Scientist: The target is an Imm6 family immunity protein from Bacillales: MDQFNNLSVDAKVVYLLSLSESIIPNISQSAGYKIAVESLEEAWKWVKFKNIEAHNLYLYLENMDEQDIMTYTQLEDDCDKEKVWICIGNALAYIIREAYHYEKKAIFLKKLRVLMMRQLKVL

The starting nanobody, numbered sequentially along its chain, is: QVQLVESGGGLVQAEGSLRLSCLVSGDSLNALVMGWYRQAPGKQREFVARIFIDDEKEYADSVRGRFTISKDNSKKTLYLQMGSLQPEDTAVYYCRLFDFPSYWGQGTQVTVSS

Predicted starting complex, target first:
């Protein structure tokens, strides 16, 4: 855990996604497997390109259509497979939180850049 | 371990106002979304309002413009300000915190008399 805490955010996300990829075959026969796979694909796009909205990642955990990881976790009857669903859900929750933080930082940096350019014009 | 304690419910006349509070206690929590749901007798629990970690807010159509959700991170408290209350708003109101999985409060009764 201490080694993990020292990683950059992107390295932590890559680590969690790699672990998730290693265990997801265990739920390949479960309802919702396609949604779980798609969620990891979208999270990989986010870490690599930062081109996925945090809210769109969130919808994989919970949405109004109940085609989401929360629902499929609750539907899973096998105890060992349920643990896989929980691990993937927790990994995505971490990644989604970081995606929201990333979006907030990007807005702040844009505002700061505009302010600094105004100050440079005056000087 | 997370616990949610609602307060602020009660009996109020139509067109009145109430403010519900939900105190989050236990370990530090970085919730992705916090929200309010309600359940009237004989009905399914329904969404009322939620606030995301980025402070974006969503409301059910039936309460938009009358209810306001907010949070105070320093007090670890979620609020629901309810205005222009009508008898159909009568329900048990539940606080919810989602960070996979969900946590739910025990609920607080709101009764709106005509």
């Amino acid at each position: 855990m201490d080694q993990f805490n020292n990683l950059s955010v992107d390295a932590k996300v890559v680590y969690l996604l790699s672990l998730s990829e290693s265990i997801i075959p265990n739920i390949s026969q479960s309802a919702g497997y396609k949604i779980a796979v798609e969620s990891l694909e979208e999270a990989w796009k986010w870490v690599k390109f930062k081109n996925i909205e945090a809210h769109n990642l969130y919808l994989y955990l919970e949405n109004m259509d109940e085609q989401d990881i929360m629902t499929y976790t609750q539907l899973e009857d096998d105890c060992d497979k349920e643990k896989v669903w929980i691990c993937i859900g927790n990994a995505l929750a971490y990644i989604i939180r970081e995606a929201y933080h990333y979006e907030k930082k990007a807005i702040f940096l844009k505002k700061l850049r505009v302010l600094m350019m105004r100050q440079l014009k005056v000087l | 371990q997370v616990q949610l304690v609602e307060s602020g419910g009660g009996l109020v006349q139509a067109e009145g106002s109430l403010r519900l509070s939900c105190l989050v206690s236990g370990d530090s929590l970085n919730a992705l979304v916090m929200g309010w749901y309600r359940q009237a007798p004989g009905k399914q629990r329904e969404f009322v309002a939620r606030i995301f970690i980025d402070d974006e807010k969503e409301y059910a159509d039936s309460v938009r413009g009358r209810f306001t959700i907010s949070k105070d991170n320093s007090k670890k408290t979620l609020y629901l300000q309810m205005g222009s209350l009508q008898p159909e708003d009568t329900a048990v109101y539940y606080c919810r915190l989602f960070d996979f999985p969900s946590y739910w409060g025990q609920g607080t009764q709101v009764t709106v008399s005509s």

Colleague: Every structure and outcome here comes from computational prediction, with nothing measured in a lab.

Scientist: What happens in the first step, with the binder's Asp54→Leu in CDR2 and Phe98→Trp in CDR3?

Colleague: Predicted binding is far weaker. In the parent, meaning the best design so far, Asp54 rests against target Tyr100, and Phe98 against target Tyr58, Leu61 and Met70. The variant has no reliable placement on the target. Tryptophan may be too bulky here, but either substitution could be responsible.

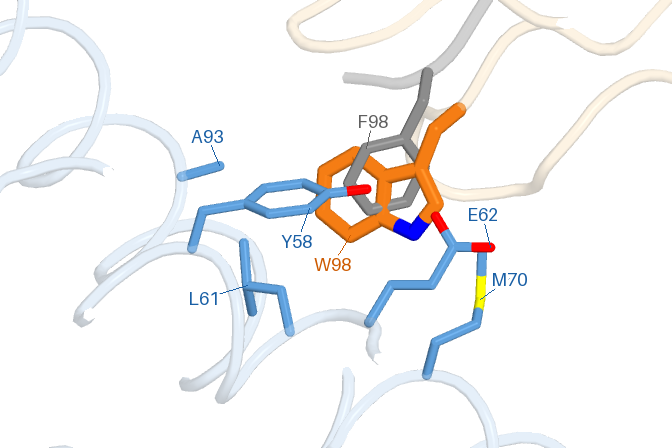
Phe98→Trp near target Tyr58, Leu61 and Met70, with the old side chain gray, the new one orange and target residues blue. These views use one predicted model apiece and draw its polar contacts as dashes; the discussion ignores those that don't recur across predictions.

Scientist: What about Ser28→Thr with Val33→Gly, both in CDR1?

Colleague: That pair is predicted to be very harmful. Ser28 has no consistent partner, while Val33 lies against target Tyr58. Glycine removes that side chain and loosens the backbone, making it the likelier cause, though there is no trustworthy bound structure to check.

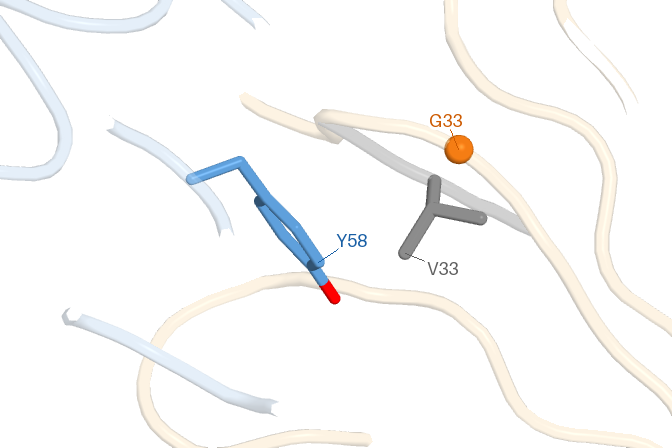
Val33→Gly beside target Tyr58.

Scientist: And Asp54→Tyr alone?

Colleague: Predicted binding is weaker. Tyrosine removes a negative charge near target Glu103, keeps the contact with target Tyr100, and reaches the target's His101 and Lys104, hydrogen bonding to the histidine. Other contacts appear too, but binder Asp99 loses its salt bridge to target Arg97. The larger ring may shift the fit, and the extra contacts bring no net benefit.

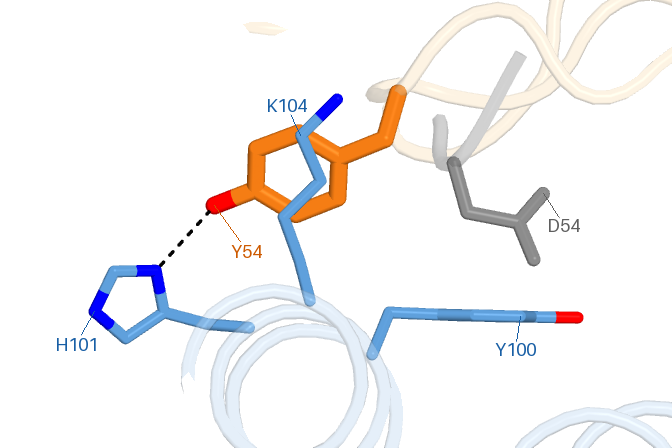
Asp54→Tyr with target Tyr100, His101 and Lys104.

Scientist: How do Leu32→Lys in CDR1 and Ile53→Leu in CDR2 fare?

Colleague: They give much weaker predicted binding. Leu32 normally nestles against target Ala93, Ile96 and Arg97, and Ile53 against target Arg97 and Tyr100. The variant's position is uncertain. Lysine would bring a positive charge to a largely nonpolar patch beside an arginine, a plausible problem, but the altered branching at 53 may also matter.

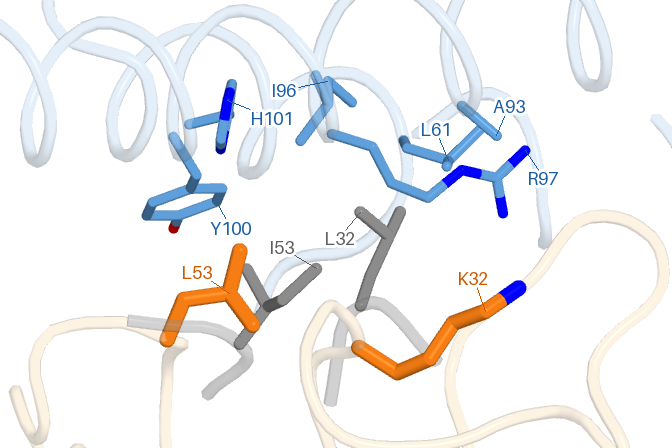
Leu32→Lys and Ile53→Leu among target Ala93, Ile96, Arg97 and Tyr100.

Scientist: What comes of Asp54→Phe together with Phe100→Gln in CDR3?

Colleague: This step is predicted to be very harmful, leaving no dependable complex. The parent's Phe100 sits in a mostly hydrophobic pocket formed by target Leu61, Ile69, Met70, Thr73, Ile86 and Gly89. Burying a polar amide there is probably costly, although the new ring at 54 could contribute.

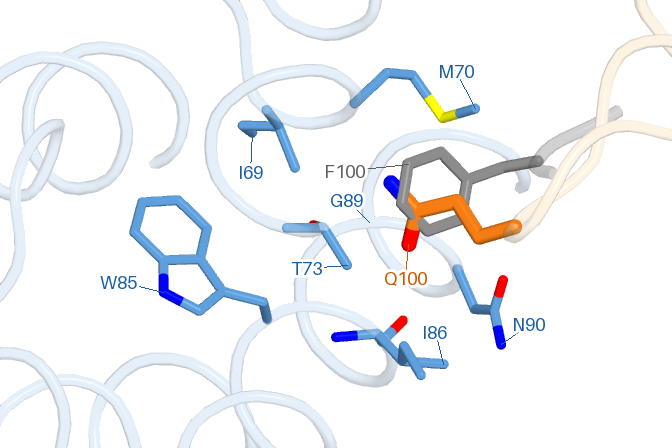
Phe100→Gln with target Ile69, Met70, Thr73 and Ile86.

Scientist: And the binder's Phe100→Thr by itself?

Colleague: Predicted binding is far weaker, and this time one substitution accounts for it. With the ring gone from that pocket, the nanobody has no convincing docking position. Threonine is presumably too short and polar to fill the space between the target's helices.

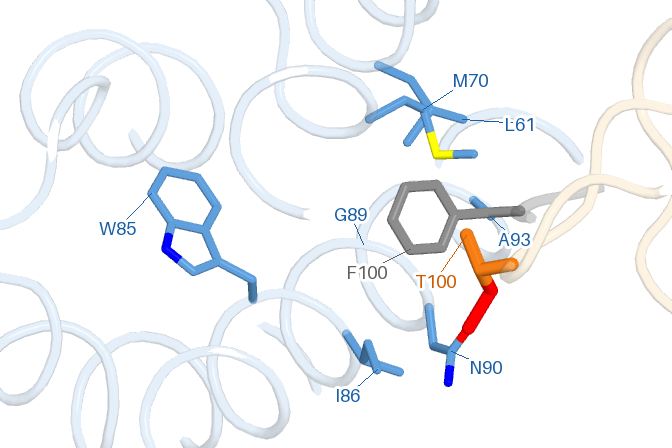
Phe100→Thr with target Leu61, Met70, Ile86 and Gly89.

Scientist: In CDR2, what do Phe52→Val and Asp54→Glu do?

Colleague: Together they are predicted to be strongly harmful. Phe52 lies against target His55 and Tyr58, and valine would cover less of those rings. Glutamate meanwhile keeps the negative charge near target Glu103. Either could matter, as the new contacts cannot be assigned reliably.

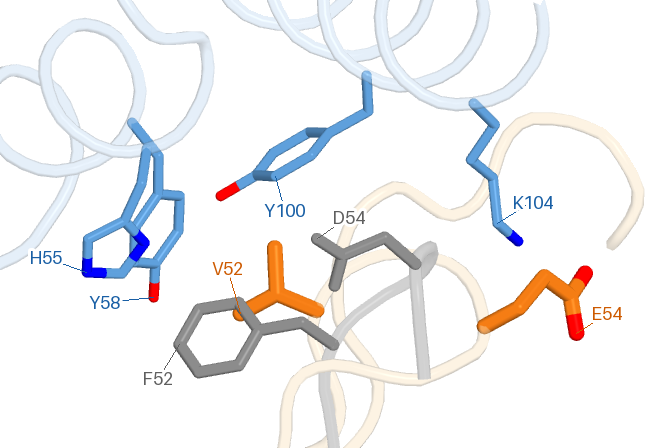
Phe52→Val and Asp54→Glu with target His55, Tyr58, Tyr100 and Lys104.

Scientist: What is the effect of Asn30→Phe in CDR1?

Colleague: It makes predicted binding weaker. Asn30 leans on target Arg97 and forms a backbone hydrogen bond with it, whereas phenylalanine only grazes that arginine. The binder's Leu32 and Ile53 gain some packing, apparently too little to make up for the lost bond.

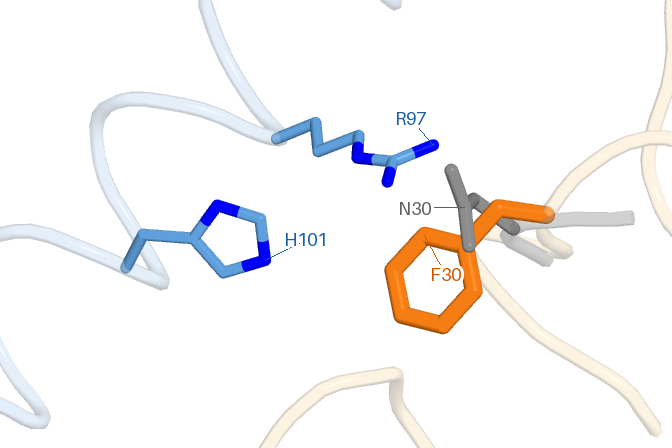
Asn30→Phe beside target Arg97 and His101.

Scientist: Suppose the binder takes Asn30→Trp and Phe100→Thr together?

Colleague: Predicted binding is much weaker, with no clear bound arrangement. The substitutions affect both the contact with target Arg97 and the hydrophobic pocket. Threonine alone is already very damaging, so all this shows about tryptophan is that it offers no rescue.

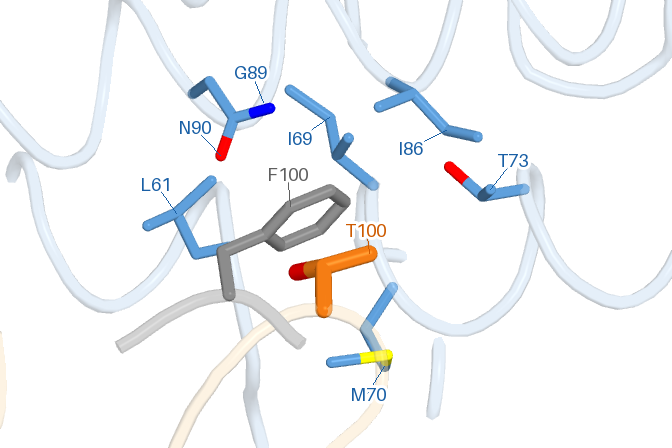
Phe100→Thr, overlaid on the parent's pose, with target Leu61, Ile69, Met70 and Ile86.

Scientist: How about Phe98→Tyr?

Colleague: It is predicted to be very harmful. The only addition is a hydroxyl on the ring that meets target Tyr58, Leu61 and Met70, yet the complex can no longer be modelled with confidence. I infer that the site has little room or no suitable partner for a polar tip.

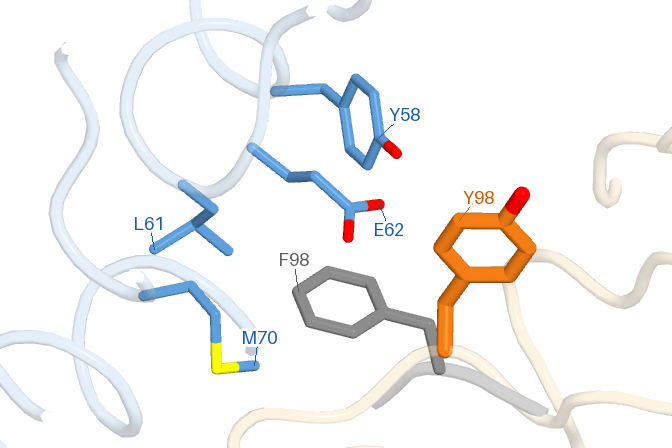
Phe98→Tyr, overlaid on the parent's pose, with target Tyr58, Leu61, Glu62 and Met70.

Scientist: What follows from Asp99→Tyr and Phe100→Val in CDR3?

Colleague: Far weaker predicted binding, and no settled placement. The pair removes both the acid that pairs with target Arg97 and the ring in the pocket. Valine is nonpolar, which hints that the pocket also needs size, though this step cannot separate the two substitutions.

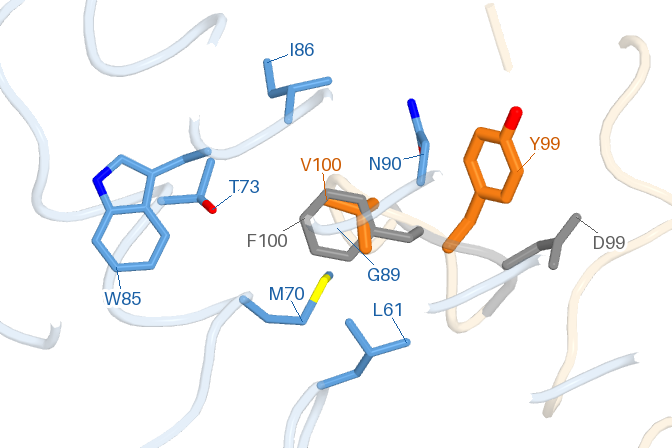
Phe100→Val and Asp99→Tyr with target Leu61, Met70, Ile86 and Asn90.

Scientist: What does Asp54→Asn do?

Colleague: It is predicted to be helpful, and this design becomes the parent. Asparagine keeps the packing against target Tyr100 while dropping the charge near target Glu103, which probably relieves repulsion. Tyrosine is also neutral but fares worse, so staying close to aspartate's size and shape seems to matter too.

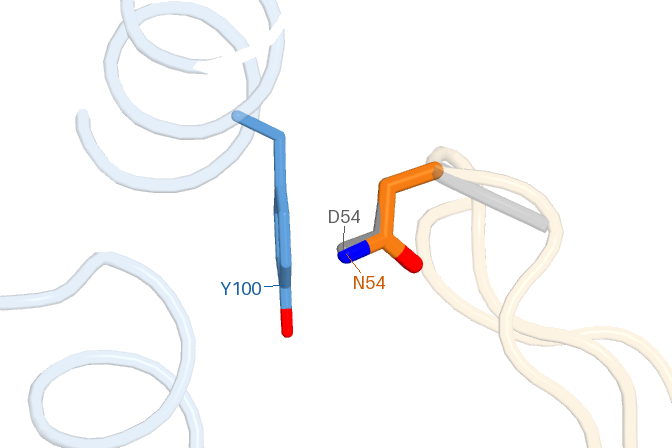
Asp54→Asn beside target Tyr100.

Scientist: On that parent, what about Asn30→Gln?

Colleague: That is predicted to be harmless, with binding about unchanged, and it is not carried forward. Glutamine loses the packing against target Arg97 but keeps the backbone hydrogen bond. Compared with phenylalanine, which loses both, this suggests the bond is the more important part.

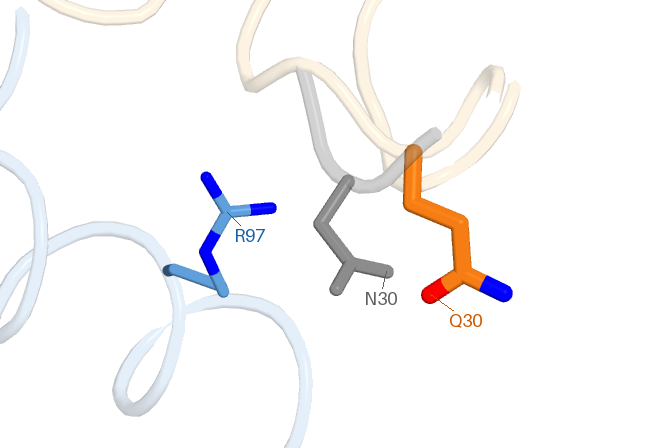
Asn30→Gln beside target Arg97.

Scientist: And Asp99→Glu?

Colleague: Predicted binding is weaker. Aspartate forms a salt bridge with target Arg97, while glutamate loses it and merely brushes target Met70. The charge is the same, so the extra carbon probably fits this part of the loop less well.

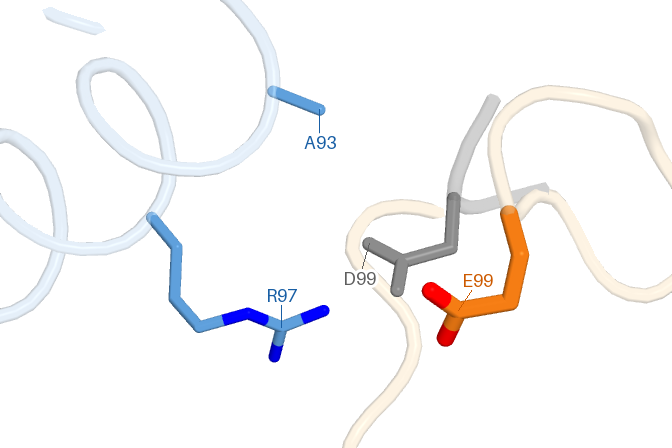
Asp99→Glu with target Ala93 and Arg97.

Scientist: How does the binder respond to Arg50→Lys in CDR2 and Pro101→Arg in CDR3?

Colleague: Predicted binding is stronger, and both pass into the new parent. Arg50 lightly touches target Tyr58 and Glu62, and lysine retains only the touch on the tyrosine. Pro101 skims target Met70, while its replacement has no stable partner. Binder Asp99 even loses its salt bridge to target Arg97, so that bridge appears dispensable here. The contacts do not explain the gain.

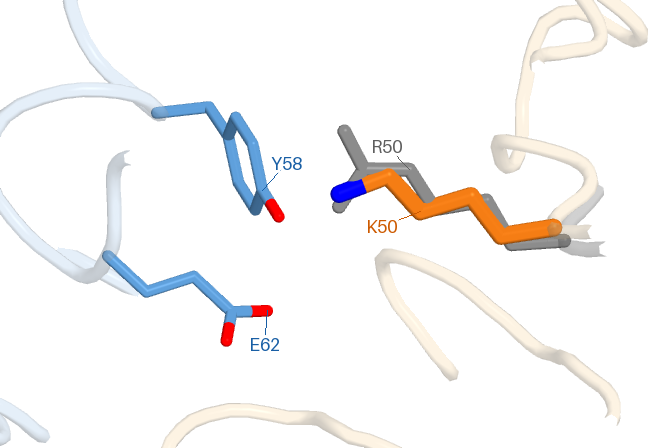
Arg50→Lys with target Tyr58 and Glu62.

Scientist: What about Leu29→Asn and Asn30→Glu in CDR1?

Colleague: The pair is predicted to be helpful, and both are kept in the parent. Leu29 has no lasting contact, whereas Asn29 just reaches target Arg97. Glu30 preserves the backbone hydrogen bond to that arginine and adds a hydrogen bond to target His101. An acid plausibly suits this basic patch, though neither substitution is tested alone.

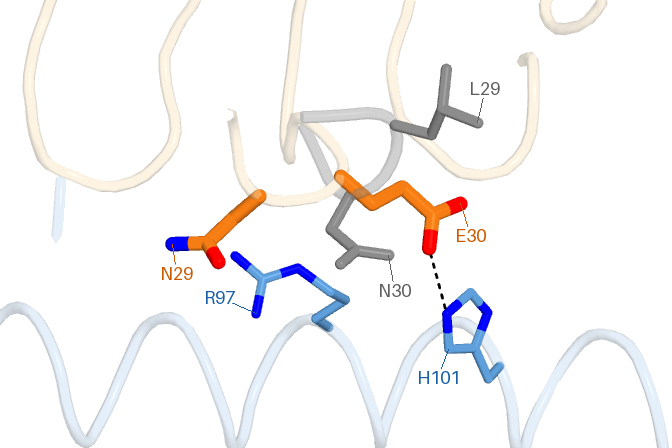
Asn30→Glu and Leu29→Asn with target Arg97 and His101.

Scientist: In the same loop, what do Glu30→Trp and Leu32→Met give?

Colleague: Much weaker predicted binding. Tryptophan loses both hydrogen bonds and hardly meets target Arg97. Methionine keeps target Ala93 and Ile96 but trades the arginine for target Tyr58 and Leu61. Binder Asp99 regains its salt bridge, among other gains, yet these seem unable to offset CDR1's looser hold on the target.

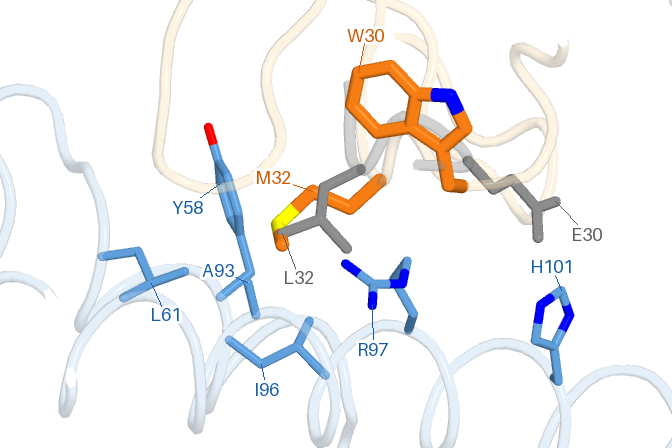
Leu32→Met and Glu30→Trp with target Tyr58, Ala93, Ile96, Arg97 and His101.

Scientist: And the binder's Asn29→Thr with Phe100→Leu?

Colleague: This step is predicted to be very harmful. Threonine grazes target Arg97 just as asparagine does. Leucine, however, meets only target Gly89 and Asn90, giving up the target's Leu61, Ile69, Met70 and Ile86. An underfilled pocket is the likely cause, and the return of binder Asp99's salt bridge does not compensate.

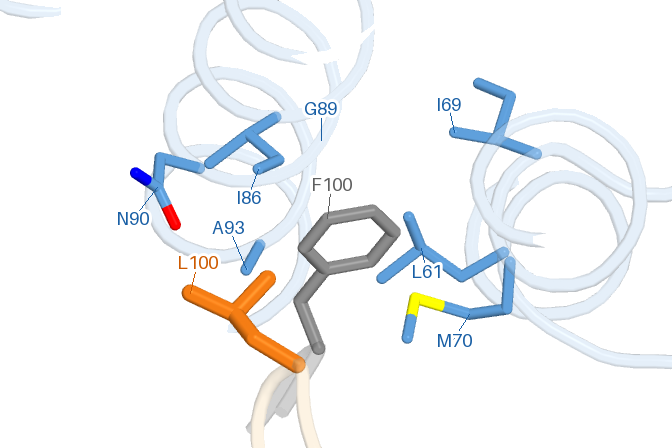
Phe100→Leu with target Leu61, Ile69, Met70, Ile86, Gly89 and Asn90.

Scientist: What happens with Phe52→Tyr and Asp99→Ile?

Colleague: Predicted binding is far weaker. Tyr52 keeps the packing against target His55 and Tyr58. Ile99 makes a backbone hydrogen bond to target Arg97, where aspartate has only glancing contacts. Next door, binder Phe98 loses target Glu62, and binder Phe100 exchanges target Leu61 and Ile69 for Asn90 and Ala93. CDR3 may be displaced, though either substitution could be behind that.

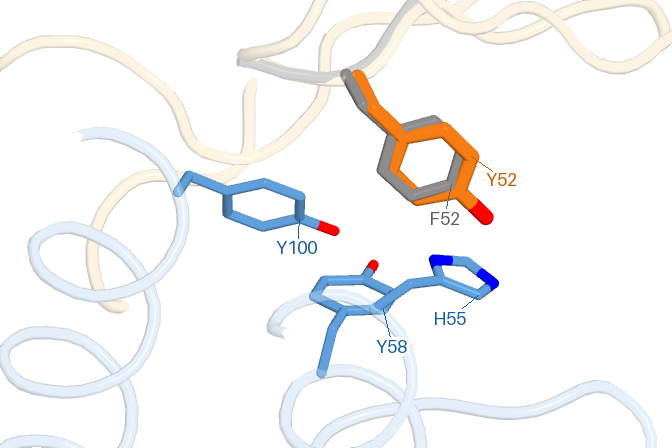
Phe52→Tyr with target His55, Tyr58 and Tyr100.

Scientist: Which design is best overall?

Colleague: It carries Leu29→Asn, Asn30→Glu, Arg50→Lys, Asp54→Asn and Pro101→Arg. Its predicted binding is far stronger than the starting design's, and its interface is modelled with confidence. The sequence is: QVQLVESGGGLVQAEGSLRLSCLVSGDSNEALVMGWYRQAPGKQREFVAKIFINDEKEYADSVRGRFTISKDNSKKTLYLQMGSLQPEDTAVYYCRLFDFRSYWGQGTQVTVSS

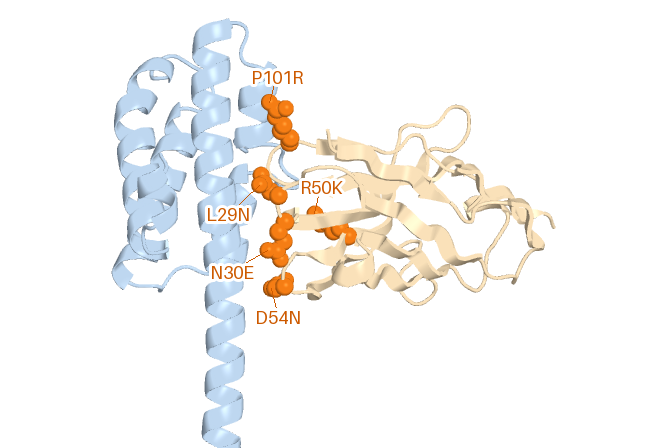
The whole final complex, with the target pale blue, the binder pale orange and side chains that differ from the start as orange spheres.

Scientist: So what does this target want from a binder?

Colleague: The predictions favor two phenylalanines in CDR3: Phe100 in the pocket of target Leu61, Ile69, Met70 and Ile86, and Phe98 against target Tyr58, Leu61 and Met70. Around them, they favor keeping the binder's nonpolar Leu32, Val33, Phe52 and Ile53, although those are only ever changed in pairs. Binder Arg96 retains a salt bridge to target Glu62, but its importance is untested.

At the edge, they favor a small neutral amide at binder position 54, near target Glu103. At binder position 30 they favor a polar residue that keeps the backbone bond to target Arg97, with glutamate also reaching target His101 when paired with binder Asn29. The binder's Lys50 and Arg101 are favored together, for unclear reasons.

They disfavor smaller or polar side chains at binder position 100, a hydroxyl on the ring at 98, bulky aromatics at 30 and 54, and lengthening Asp99. New contacts elsewhere are not expected to make up for a poorly filled pocket.